# Reading an Antibody Interface on Thioredoxin

The target is thioredoxin from Bacillota, a small redox protein whose active site carries the motif Trp-Cys-Gly-Pro-Cys, here residues 32 to 36. The binder is an antibody Fv, a heavy-chain and a light-chain variable domain. Every structure and every binding effect described here is computed, not measured. Numbering runs sequentially along each chain.

Target sequence: MSELIQEIIGEEEFNNALSGDMPVVVDFWATWCGPCRMQAPILEEFAKEAQGKAKVVKVDVDENEAIAAKYNIMSIPTLMVFKNGESAEKSVGLTSAAKLSEMVLKHV

Starting design, heavy chain then light chain: VH: EVKLVESGGGLVQPGGSLRLSCATSGFDFEEFSMAWVRQPPGKALEWLAFIWAGDDPETTDYSASVKGRFTISRDNSQSILYLQMNTLRAEDSATYYCARIVAGIDGRMYWGQGTLVTVSA VL: QVLMTQTPLSLPVSLGDQASISCRSSQSLLSSNRNDNIEWYLQKPGQSPKLLIYKASNRASGVPDRFSGSGSGTDFTLKISRVEAEDLGVYYCFQRTQFPFTFGGGTKLEIK

Structure prediction before any mutation:
């Protein structure tokens, strides 16, 4: 299950993950964040359903301070959808499966 | 600029209730986690309650000292943070601060000026 | 919950002295990337606390370089290389590793 979702370590890996034609869902999270744990199973189900249509990655804000700062991540969890390397959607707080699908379908 | 203004403090009897408000401006309120911190006169700061950012209203955490008696809530449309305090005790007497929390990036916690709550018979 | 123990509780100094304040946590504050989620705040009389140091050793914007933070894991230190009158007040360490977040008991820096 976690093999469908890439854990990002560093800016080079992050930028590589954003490349390509598919939309990329980025989950900004941290280990101490209760709602982030509630977000995880929603994200895992989405990743299964969206194989070949969207890519899903996770960014631990404590391990990736530069990335979190670049996108002004002020609270967690935060989901962002990237298309063609650019930020296209943002949802702050626990995001429902329905809202996640809606955000991503705009960019498929 | 960023402003946090607490209100609703005052004198209240033991067993009573009080609702504190924190009016905020200068930032996108719904995108930030918020907290209440108190300081009894002459004593240390005490973390009380935390509410996560976003539109989902139920994600909250409390210190053991107030769990079950205090409720943190937010109104994202008005940019106001609340603390409902029930079953007040003398040891709840303190200055109560509203704080904006930046989670997981740096330690920028923006504080209001505080509102004084005095619980006495 | 994580207990934060500060020493000393009171630190009398003369202006120009070096001051050193210790904070010990009951659990490791280390995150996976060598950043400790500990902050130091100064509260001057009648004022709200002001951030000095975050992630153990980083100075917040506008904080003079006479303030420095150090330490890792469970043991942390705030140093002031040359105490000035504006530095007087109560210093708090604060952890953001797990809920509930917790403050240390405070260290009052005062003139002897």
């Amino acid at each position: 299950m976690s093999e469908l979702i890439q854990e990002i370590i560093g800016e080079e890996e992050f930028n590589n993950a954003l490349s390509g034609d598919m939309p990329v869902v980025v989950d900004f999270w941290a280990t101490w964040c209760g709602p982030c744990r509630m977000q995880a199973p929603i994200l895992e189900e989405f990743a299964k359903e969206a194989q070949g249509k969207a890519k899903v990655v996770k960014v631990d804000v404590d391990e990736n301070e530069a990335i979190a700062a670049k996108y002004n991540i002020m609270s967690i969890p935060t989901l962002m959808v990237f298309k063609n390397g650019e930020s296209a959607e943002k949802s702050v707080g626990l995001t429902s499966a329905a809202k996640l699908s809606e955000m991503v379908l705009k960019h498929v | 600029e960023v402003k946090l203004v607490e209100s609703g403090g005052g004198l209240v009897q033991p067993g009573g209730s009080l609702r504190l408000s924190c009016a905020t401006s200068g930032f996108d309120f719904e995108e930030f986690s918020m907290a209440w911190v108190r300081q009894p006169p002459g004593k240390a700061l005490e973390w009380l309650a935390f509410i996560w950012a976003g539109d989902d209203p139920e994600t909250t955490d409390y210190s053991a000292s107030v769990k079950g008696r205090f409720t943190i809530s937010r109104d994202n449309s008005q940019s106001i943070l609340y603390l409902q305090m029930n079953t007040l005790r003398a040891e709840d007497s303190a200055t109560y601060y509203c704080a904006r929390i930046v989670a997981g990036i740096d330690g920028r916690m923006y504080w209001g000026q505080g509102t004084l709550v005095t619980v006495s018979a | 919950q994580v207990l934060m123990t500060q020493t000393p509780l009171s630190l009398p100094v003369s202006l120009g002295d070096q001051a050193s304040i210790s904070c010990r946590s009951s659990q490791s504050l280390l995150s996976s990337n060598r950043n400790d989620n500990i902050e130091w705040y100064l509260q001057k009389p009648g004022q709200s606390p002001k951030l000095l140091i975050y992630k153990a050793s980083n100075r917040a914007s506008g904080v003079p370089d006479r303030f420095s933070g150090s330490g890792s894991g469970t043991d942390f230190t705030l140093k002031i290389s040359r105490v000035e009158a504006e530095d007087l007040g109560v210093y708090y360490c604060f952890q953001r590793t797990q809920f509930p977040f917790t403050f240390g008991g405070g260290t009052k820096l005062e003139i002897k």

The starting design sits over the active-site motif. Heavy-chain Trp52 packs on the target's Trp32, Cys33, Pro35 and Ile76, while heavy-chain Phe32 and Val102 pack on Met74. Heavy-chain Ala103 packs on Trp32 and Ile76 and pairs backbone to backbone with Met74. The light chain faces an acidic edge: its Lys55 forms a salt bridge with Glu65, and its Phe99 and Phe101 pack on Trp32.

## Trial 1

Heavy-chain Asp56, in CDR-H2, makes only slight contact with the target's Leu94. Does the heavy-chain Asp56Ser variant bind thioredoxin more tightly than the starting design?

No, predicted binding is essentially unchanged, and the starting design remains the best design so far. Ser56 hydrogen-bonds to the backbone of Leu94 and packs on it. Perhaps one small polar contact at the rim adds too little to matter.

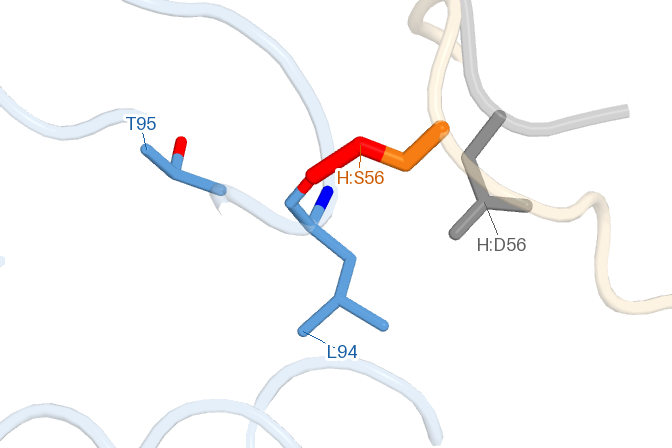
Heavy-chain Asp56Ser beside the target's Leu94 and Thr95, with the old side chain gray, the new one orange and the target's residues blue. These views use one predicted model apiece and draw its polar contacts as dashes; the text counts only contacts that most of the models share.

## Trial 2

Four replacements come together: heavy-chain Ala103Asn and light-chain Asn33Ser, Arg96Gln and Thr97Arg. Ala103 packs on the target's Trp32 and Ile76; light-chain Asn33 packs on Glu63, and Arg96 and Thr97 only graze Trp32. What is the predicted binding outcome?

No meaningful shift, so the best design so far stands. Asn103 keeps Trp32 and the backbone pairing with Met74 and gains hydrogen bonding to Ser75, but loses Ile76. Light-chain Ser33 moves to Asp62, while Lys55 no longer packs on Glu65. Gains and losses may offset each other.

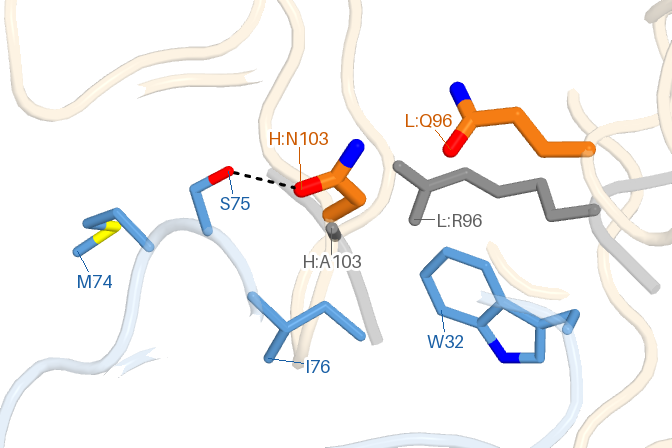
Heavy-chain Ala103Asn and light-chain Arg96Gln, with the target's Trp32, Met74, Ser75 and Ile76.

## Trial 3

Heavy-chain Trp52, in CDR-H2, lies across the target's Trp32, Cys33, Pro35 and Ile76. Rate heavy-chain Trp52Phe as positive, negative or null for predicted affinity.

Null, most likely; Trp52 stays in the best design so far. Phe52 still packs on Trp32, Cys33 and Pro35, though not on Ile76. A smaller aromatic ring seems able to do most of the same work.

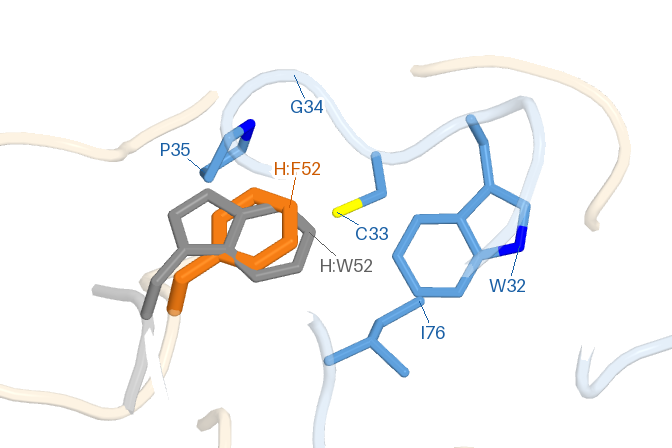
Heavy-chain Trp52Phe, with the target's Trp32, Cys33, Gly34, Pro35 and Ile76.

## Trial 4

Heavy-chain Pro57, in CDR-H2, has no steady contact with the target. Does heavy-chain Pro57Phe reduce predicted binding?

No, it increases it, and by a large margin; this variant becomes the best design so far. Phe57 packs on the target's Leu94, and neighboring heavy-chain Asp55 now hydrogen-bonds to the backbone of Val92 and packs on it. The likely reason is that a large apolar ring fills a place where proline did little.

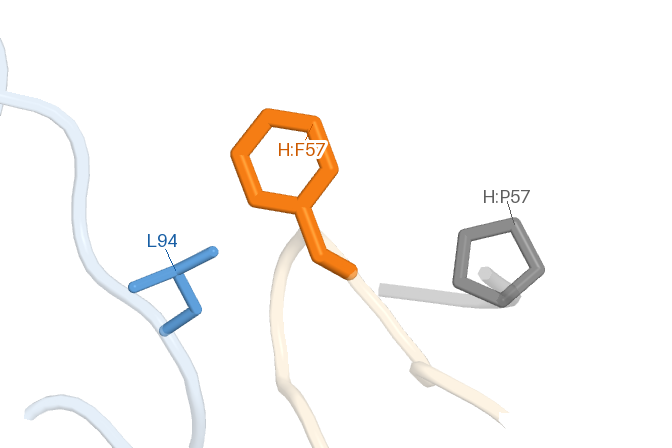
Heavy-chain Pro57Phe beside the target's Leu94, with the old binder laid onto the new pose.

## Trial 5

Heavy-chain Phe32, in CDR-H1, packs on the target's Met74. Does the heavy-chain Phe32Tyr variant bind more tightly than the best design so far?

No, predicted binding is essentially unchanged, and Phe32 is kept. Tyr32 packs on the same Met74. The ring appears to be what counts, since the added hydroxyl finds no steady partner on the target.

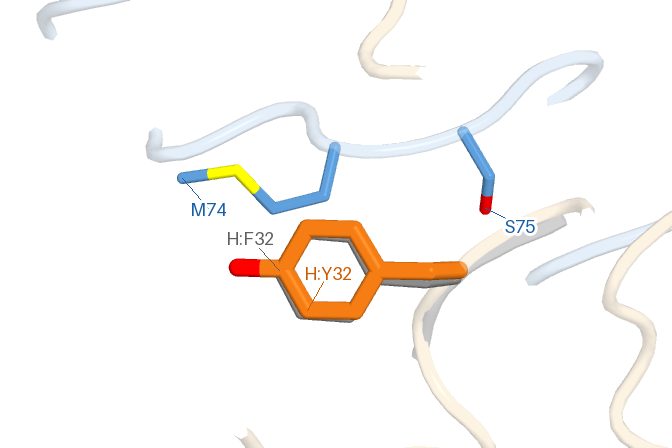
Heavy-chain Phe32Tyr, with the target's Met74 and Ser75.

## Trial 6

Heavy-chain Trp52Met joins light-chain Arg34Lys, Asn37His and Arg96Glu. Trp52 holds its four-residue patch around the target's Trp32; light-chain Asn37 hydrogen-bonds to Asp62, while Arg34 and Arg96 make only glancing contact with Glu63 and Trp32. What is the predicted outcome for binding?

A large reduction; the best design so far is unchanged. Met52 keeps Pro35 but gives up Trp32, Cys33 and Ile76, shifting toward Pro77 and Gly93. Heavy-chain Asp55 also loses Val92. Losing the aromatic ring at 52 may contribute, but the four replacements cannot be separated here.

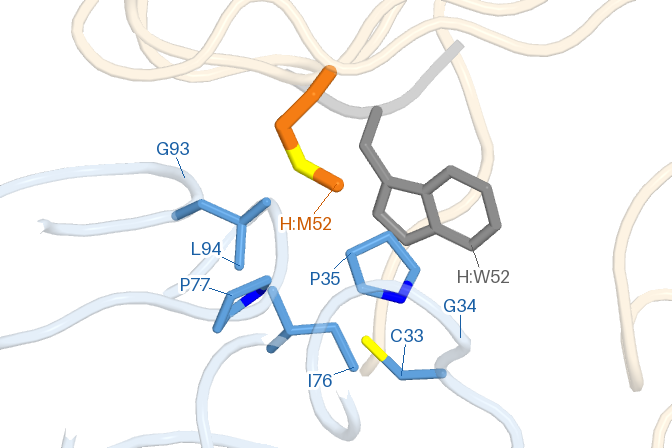
Heavy-chain Trp52Met, with the target's Cys33, Gly34, Pro35, Ile76, Pro77, Gly93 and Leu94.

## Trial 7

The next group is heavy-chain Ser33Asp, Trp52Tyr and Asp56Glu with light-chain Asn33Arg. Heavy-chain Ser33 barely meets the target's Ser75, Trp52 packs on its usual patch, and Asp56 now has a salt bridge with Lys99. Light-chain Asn33 only brushes Glu63. Rate the group as positive, negative or null for predicted affinity.

Positive, most likely, and all four replacements carry forward. Asp33 hydrogen-bonds to Ser75 and to the backbone of Ile76. Tyr52 keeps all four of tryptophan's contacts, and Glu56 hydrogen-bonds to Ser96 while packing on Lys99. Light-chain Arg33 has no steady contact. Better polar contacts may explain the gain, but the credit is shared.

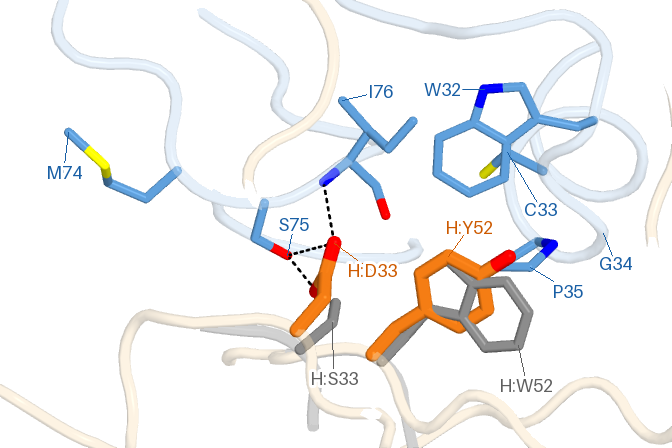
Heavy-chain Trp52Tyr and Ser33Asp, with the target's Trp32, Cys33, Gly34, Pro35, Met74, Ser75 and Ile76.

## Trial 8

Light-chain Asn37, in CDR-L1, hydrogen-bonds to the target's Glu63. Does light-chain Asn37Leu reduce predicted binding?

No, binding holds, without improving; Asn37 stays in the best design so far. Leu37 packs on Asp62 instead, and the backbone hydrogen bond from heavy-chain Gly104 to Asp62 is lost. One plausible reading is that apolar packing makes up for the lost polar contact.

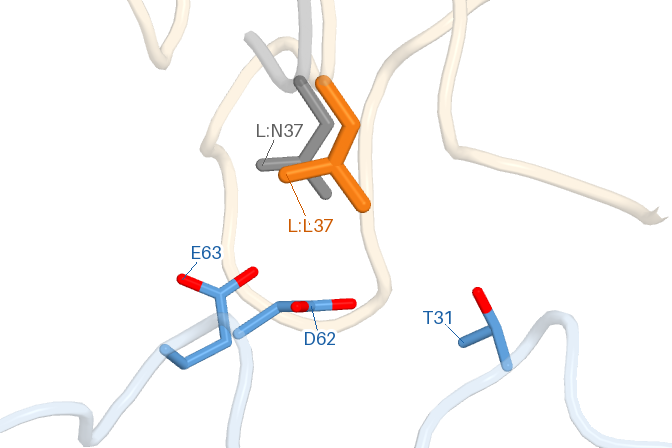
Light-chain Asn37Leu, with the target's Thr31, Asp62 and Glu63.

## Trial 9

Heavy-chain Ala103Asn and Gly104Trp combine with light-chain Ser31Glu and Arg33Tyr. Ala103 packs on the target's Trp32 and Ile76, the backbone of Gly104 hydrogen-bonds to Asp62, and light-chain Ser31 hydrogen-bonds to Glu63. Arg33 has no steady contact. Does this variant bind more tightly than the best design so far?

No; predicted binding is far weaker, and none of the four is kept. Trp104 actually touches many target residues, including Trp32, Val61, Ile73 and Met74. Yet heavy-chain Tyr52 loses Trp32, and light-chain Glu31 sits near the like-charged Asp62. The bulk of Trp104 may disturb its neighbors, though the contacts do not settle which replacement does the harm.

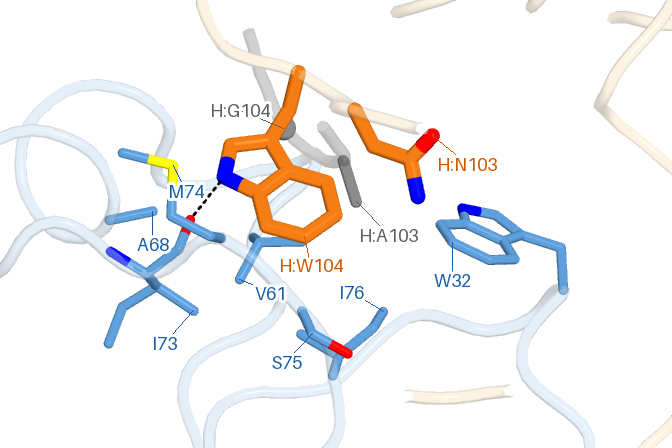
Heavy-chain Gly104Trp and Ala103Asn, with the target's Trp32, Val61, Ala68, Ile73, Met74, Ser75 and Ile76.

## Trial 10

Heavy-chain Phe57 now packs on both Leu94 and Ser96 of the target. What is the predicted binding outcome of heavy-chain Phe57Tyr?

No meaningful shift, so Phe57 remains. Tyr57 packs on the same two residues, which suggests that either aromatic ring suits this spot.

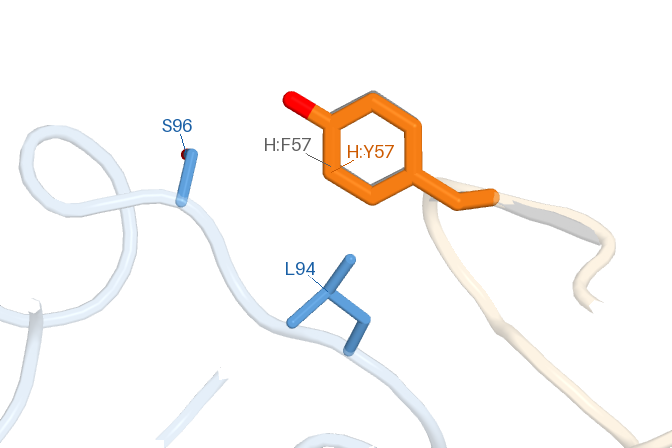
Heavy-chain Phe57Tyr, with the target's Leu94 and Ser96.

## Trial 11

Heavy-chain Tyr52 packs on the target's Trp32, Cys33, Pro35 and Ile76. Rate heavy-chain Tyr52Leu, made alone, as positive, negative or null for predicted affinity.

Negative, most likely, and strongly so; Tyr52 stays. Leu52 keeps only Pro35, and heavy-chain Asp33 loses its hydrogen bond to the backbone of Ile76. Leucine is apolar but has no aromatic ring to set against Trp32, which probably accounts for much of the loss.

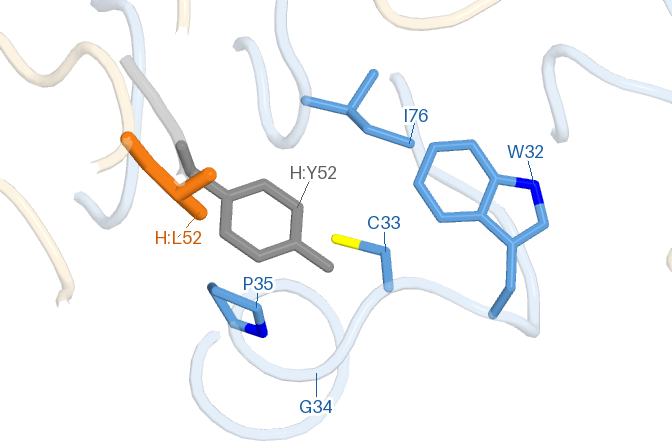
Heavy-chain Tyr52Leu, with the target's Trp32, Cys33, Gly34, Pro35 and Ile76.

## Trial 12

Heavy-chain Asp55Thr, Glu56Pro and Phe57Met arrive with light-chain Ser31Asn. Asp55 bonds to the target's Val92 and forms a salt bridge with Lys99; Glu56 hydrogen-bonds to Ser96 and packs on Lys99; Phe57 packs on Leu94 and Ser96. Light-chain Ser31 hydrogen-bonds to Glu63. Does this group reduce predicted binding?

Yes, it reduces it greatly, and the best design so far is untouched. Thr55 retains only the backbone pairing with Val92, Pro56 barely reaches Leu94, and Met57 has no steady contact. Light-chain Asn31 gains hydrogen bonds to Thr31 and Asp60, evidently not enough to compensate. Losing two negative charges near Lys99 is a likely factor, but not an isolated one.

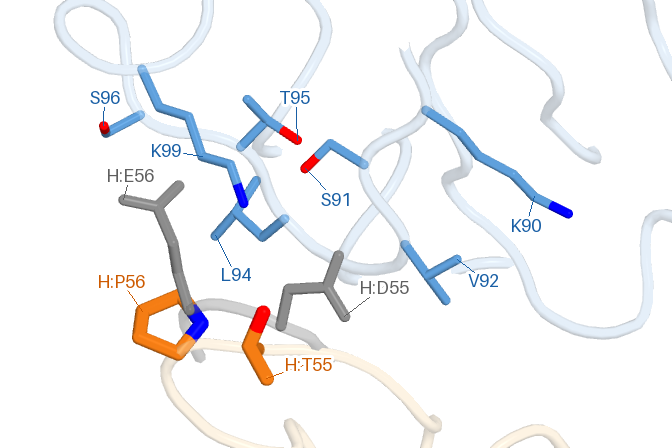
Heavy-chain Asp55Thr and Glu56Pro, with the target's Lys90, Ser91, Val92, Leu94, Thr95, Ser96 and Lys99.

## Trial 13

Heavy-chain Tyr52Trp and Asp55Asn are paired with light-chain Arg33Tyr and Asn35Val. Tyr52 covers its patch around the target's Trp32, and Asp55 holds Val92 and Lys99. Light-chain Asn35 hydrogen-bonds to Glu63, while Arg33 lacks a steady contact. Does this variant bind more tightly than the best design so far?

No; predicted binding is weaker, and the four are set aside. Trp52 still packs on Trp32, Cys33 and Pro35, but Asn55 barely touches Val92 and Val35 only grazes Asp62 and Glu63. Light-chain Tyr33 does pack on Asp60 and Glu63. Neutral Asn55 cannot keep the salt bridge with Lys99, a probable but unproven part of the loss.

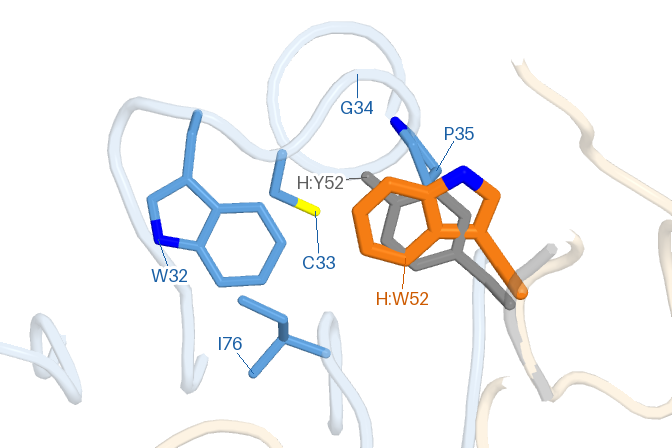
Heavy-chain Tyr52Trp, with the target's Trp32, Cys33, Gly34, Pro35 and Ile76.

## Trial 14

Heavy-chain Gly104Ala joins light-chain Asn37Leu, Thr97Ser and Phe99Met. The backbone of Gly104 hydrogen-bonds to the target's Asp62, Asn37 hydrogen-bonds to Glu63, the backbone of Thr97 hydrogen-bonds to Thr31, and Phe99 barely meets Trp32. What is the predicted outcome for binding?

An improvement, and all four replacements are carried forward. Ala104 packs on Val61 and Ile73, Leu37 on Asp62, and Met99 on Trp32, while Ser97 makes only slight contact. Some contacts are lost, including that of heavy-chain Asp33 with the backbone of Ile76. Small apolar additions may explain the gain, but no single replacement can claim it.

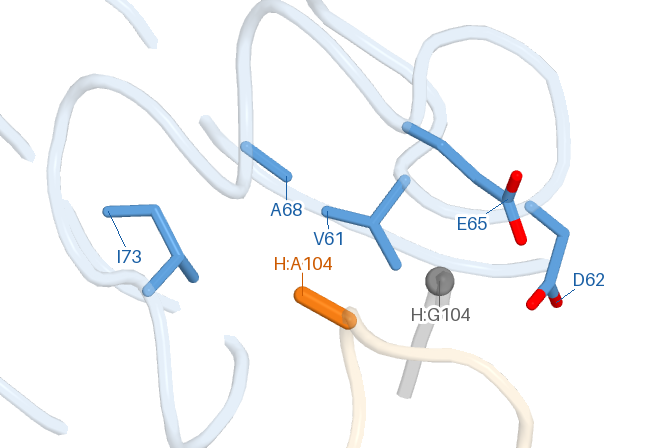
Heavy-chain Gly104Ala, with the target's Val61, Asp62, Glu65, Ala68 and Ile73.

## The best design overall

The variant from Trial 14 is the best overall, with predicted binding far better than that of the starting design.

Final design, heavy chain then light chain: VH: EVKLVESGGGLVQPGGSLRLSCATSGFDFEEFDMAWVRQPPGKALEWLAFIYAGDEFETTDYSASVKGRFTISRDNSQSILYLQMNTLRAEDSATYYCARIVAAIDGRMYWGQGTLVTVSA VL: QVLMTQTPLSLPVSLGDQASISCRSSQSLLSSRRNDLIEWYLQKPGQSPKLLIYKASNRASGVPDRFSGSGSGTDFTLKISRVEAEDLGVYYCFQRSQMPFTFGGGTKLEIK

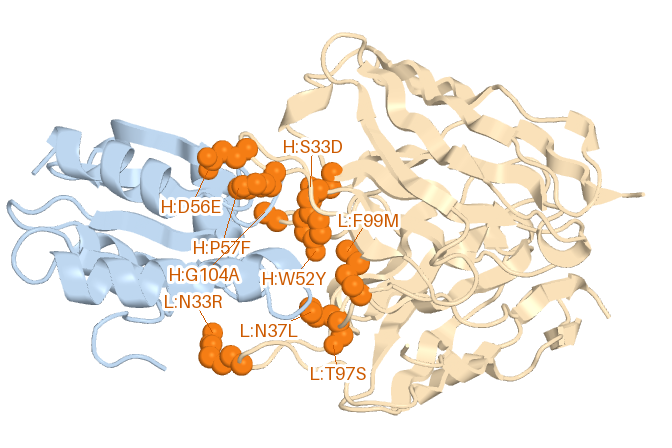
The whole final complex, with the target pale blue, the binder pale orange and the side chains that differ from the start shown as orange spheres.

## What this target wants from a binder

The predictions favor an aromatic side chain at heavy-chain 52, over the target's Trp32, Cys33 and Pro35. Tryptophan, phenylalanine and tyrosine all keep that contact; leucine alone costs a great deal, and methionine appears in a much weaker group. Heavy-chain 57 also favors an aromatic ring, phenylalanine or tyrosine, against Leu94, and heavy-chain 32 accepts either ring on Met74.

An acid at heavy-chain 55 suits Val92 and Lys99; both groups that replace it weaken predicted binding, though other changes accompany them. Glutamate at 56 and aspartate at 33 fit the polar surface around Ser96 and Ser75, again on shared evidence. At heavy-chain 104, small alanine belongs to an improved group and bulky tryptophan to a much weaker one.

On the light chain, Lys55 suits the acidic Glu65, and Asn35 bonds with Glu63. Leucine at 37 is tolerated alone. The predictions advise caution about adding acids near Asp62 and Glu63, and about judging a replacement by its number of contacts: Trp104 makes many, in a design that is predicted to bind far worse.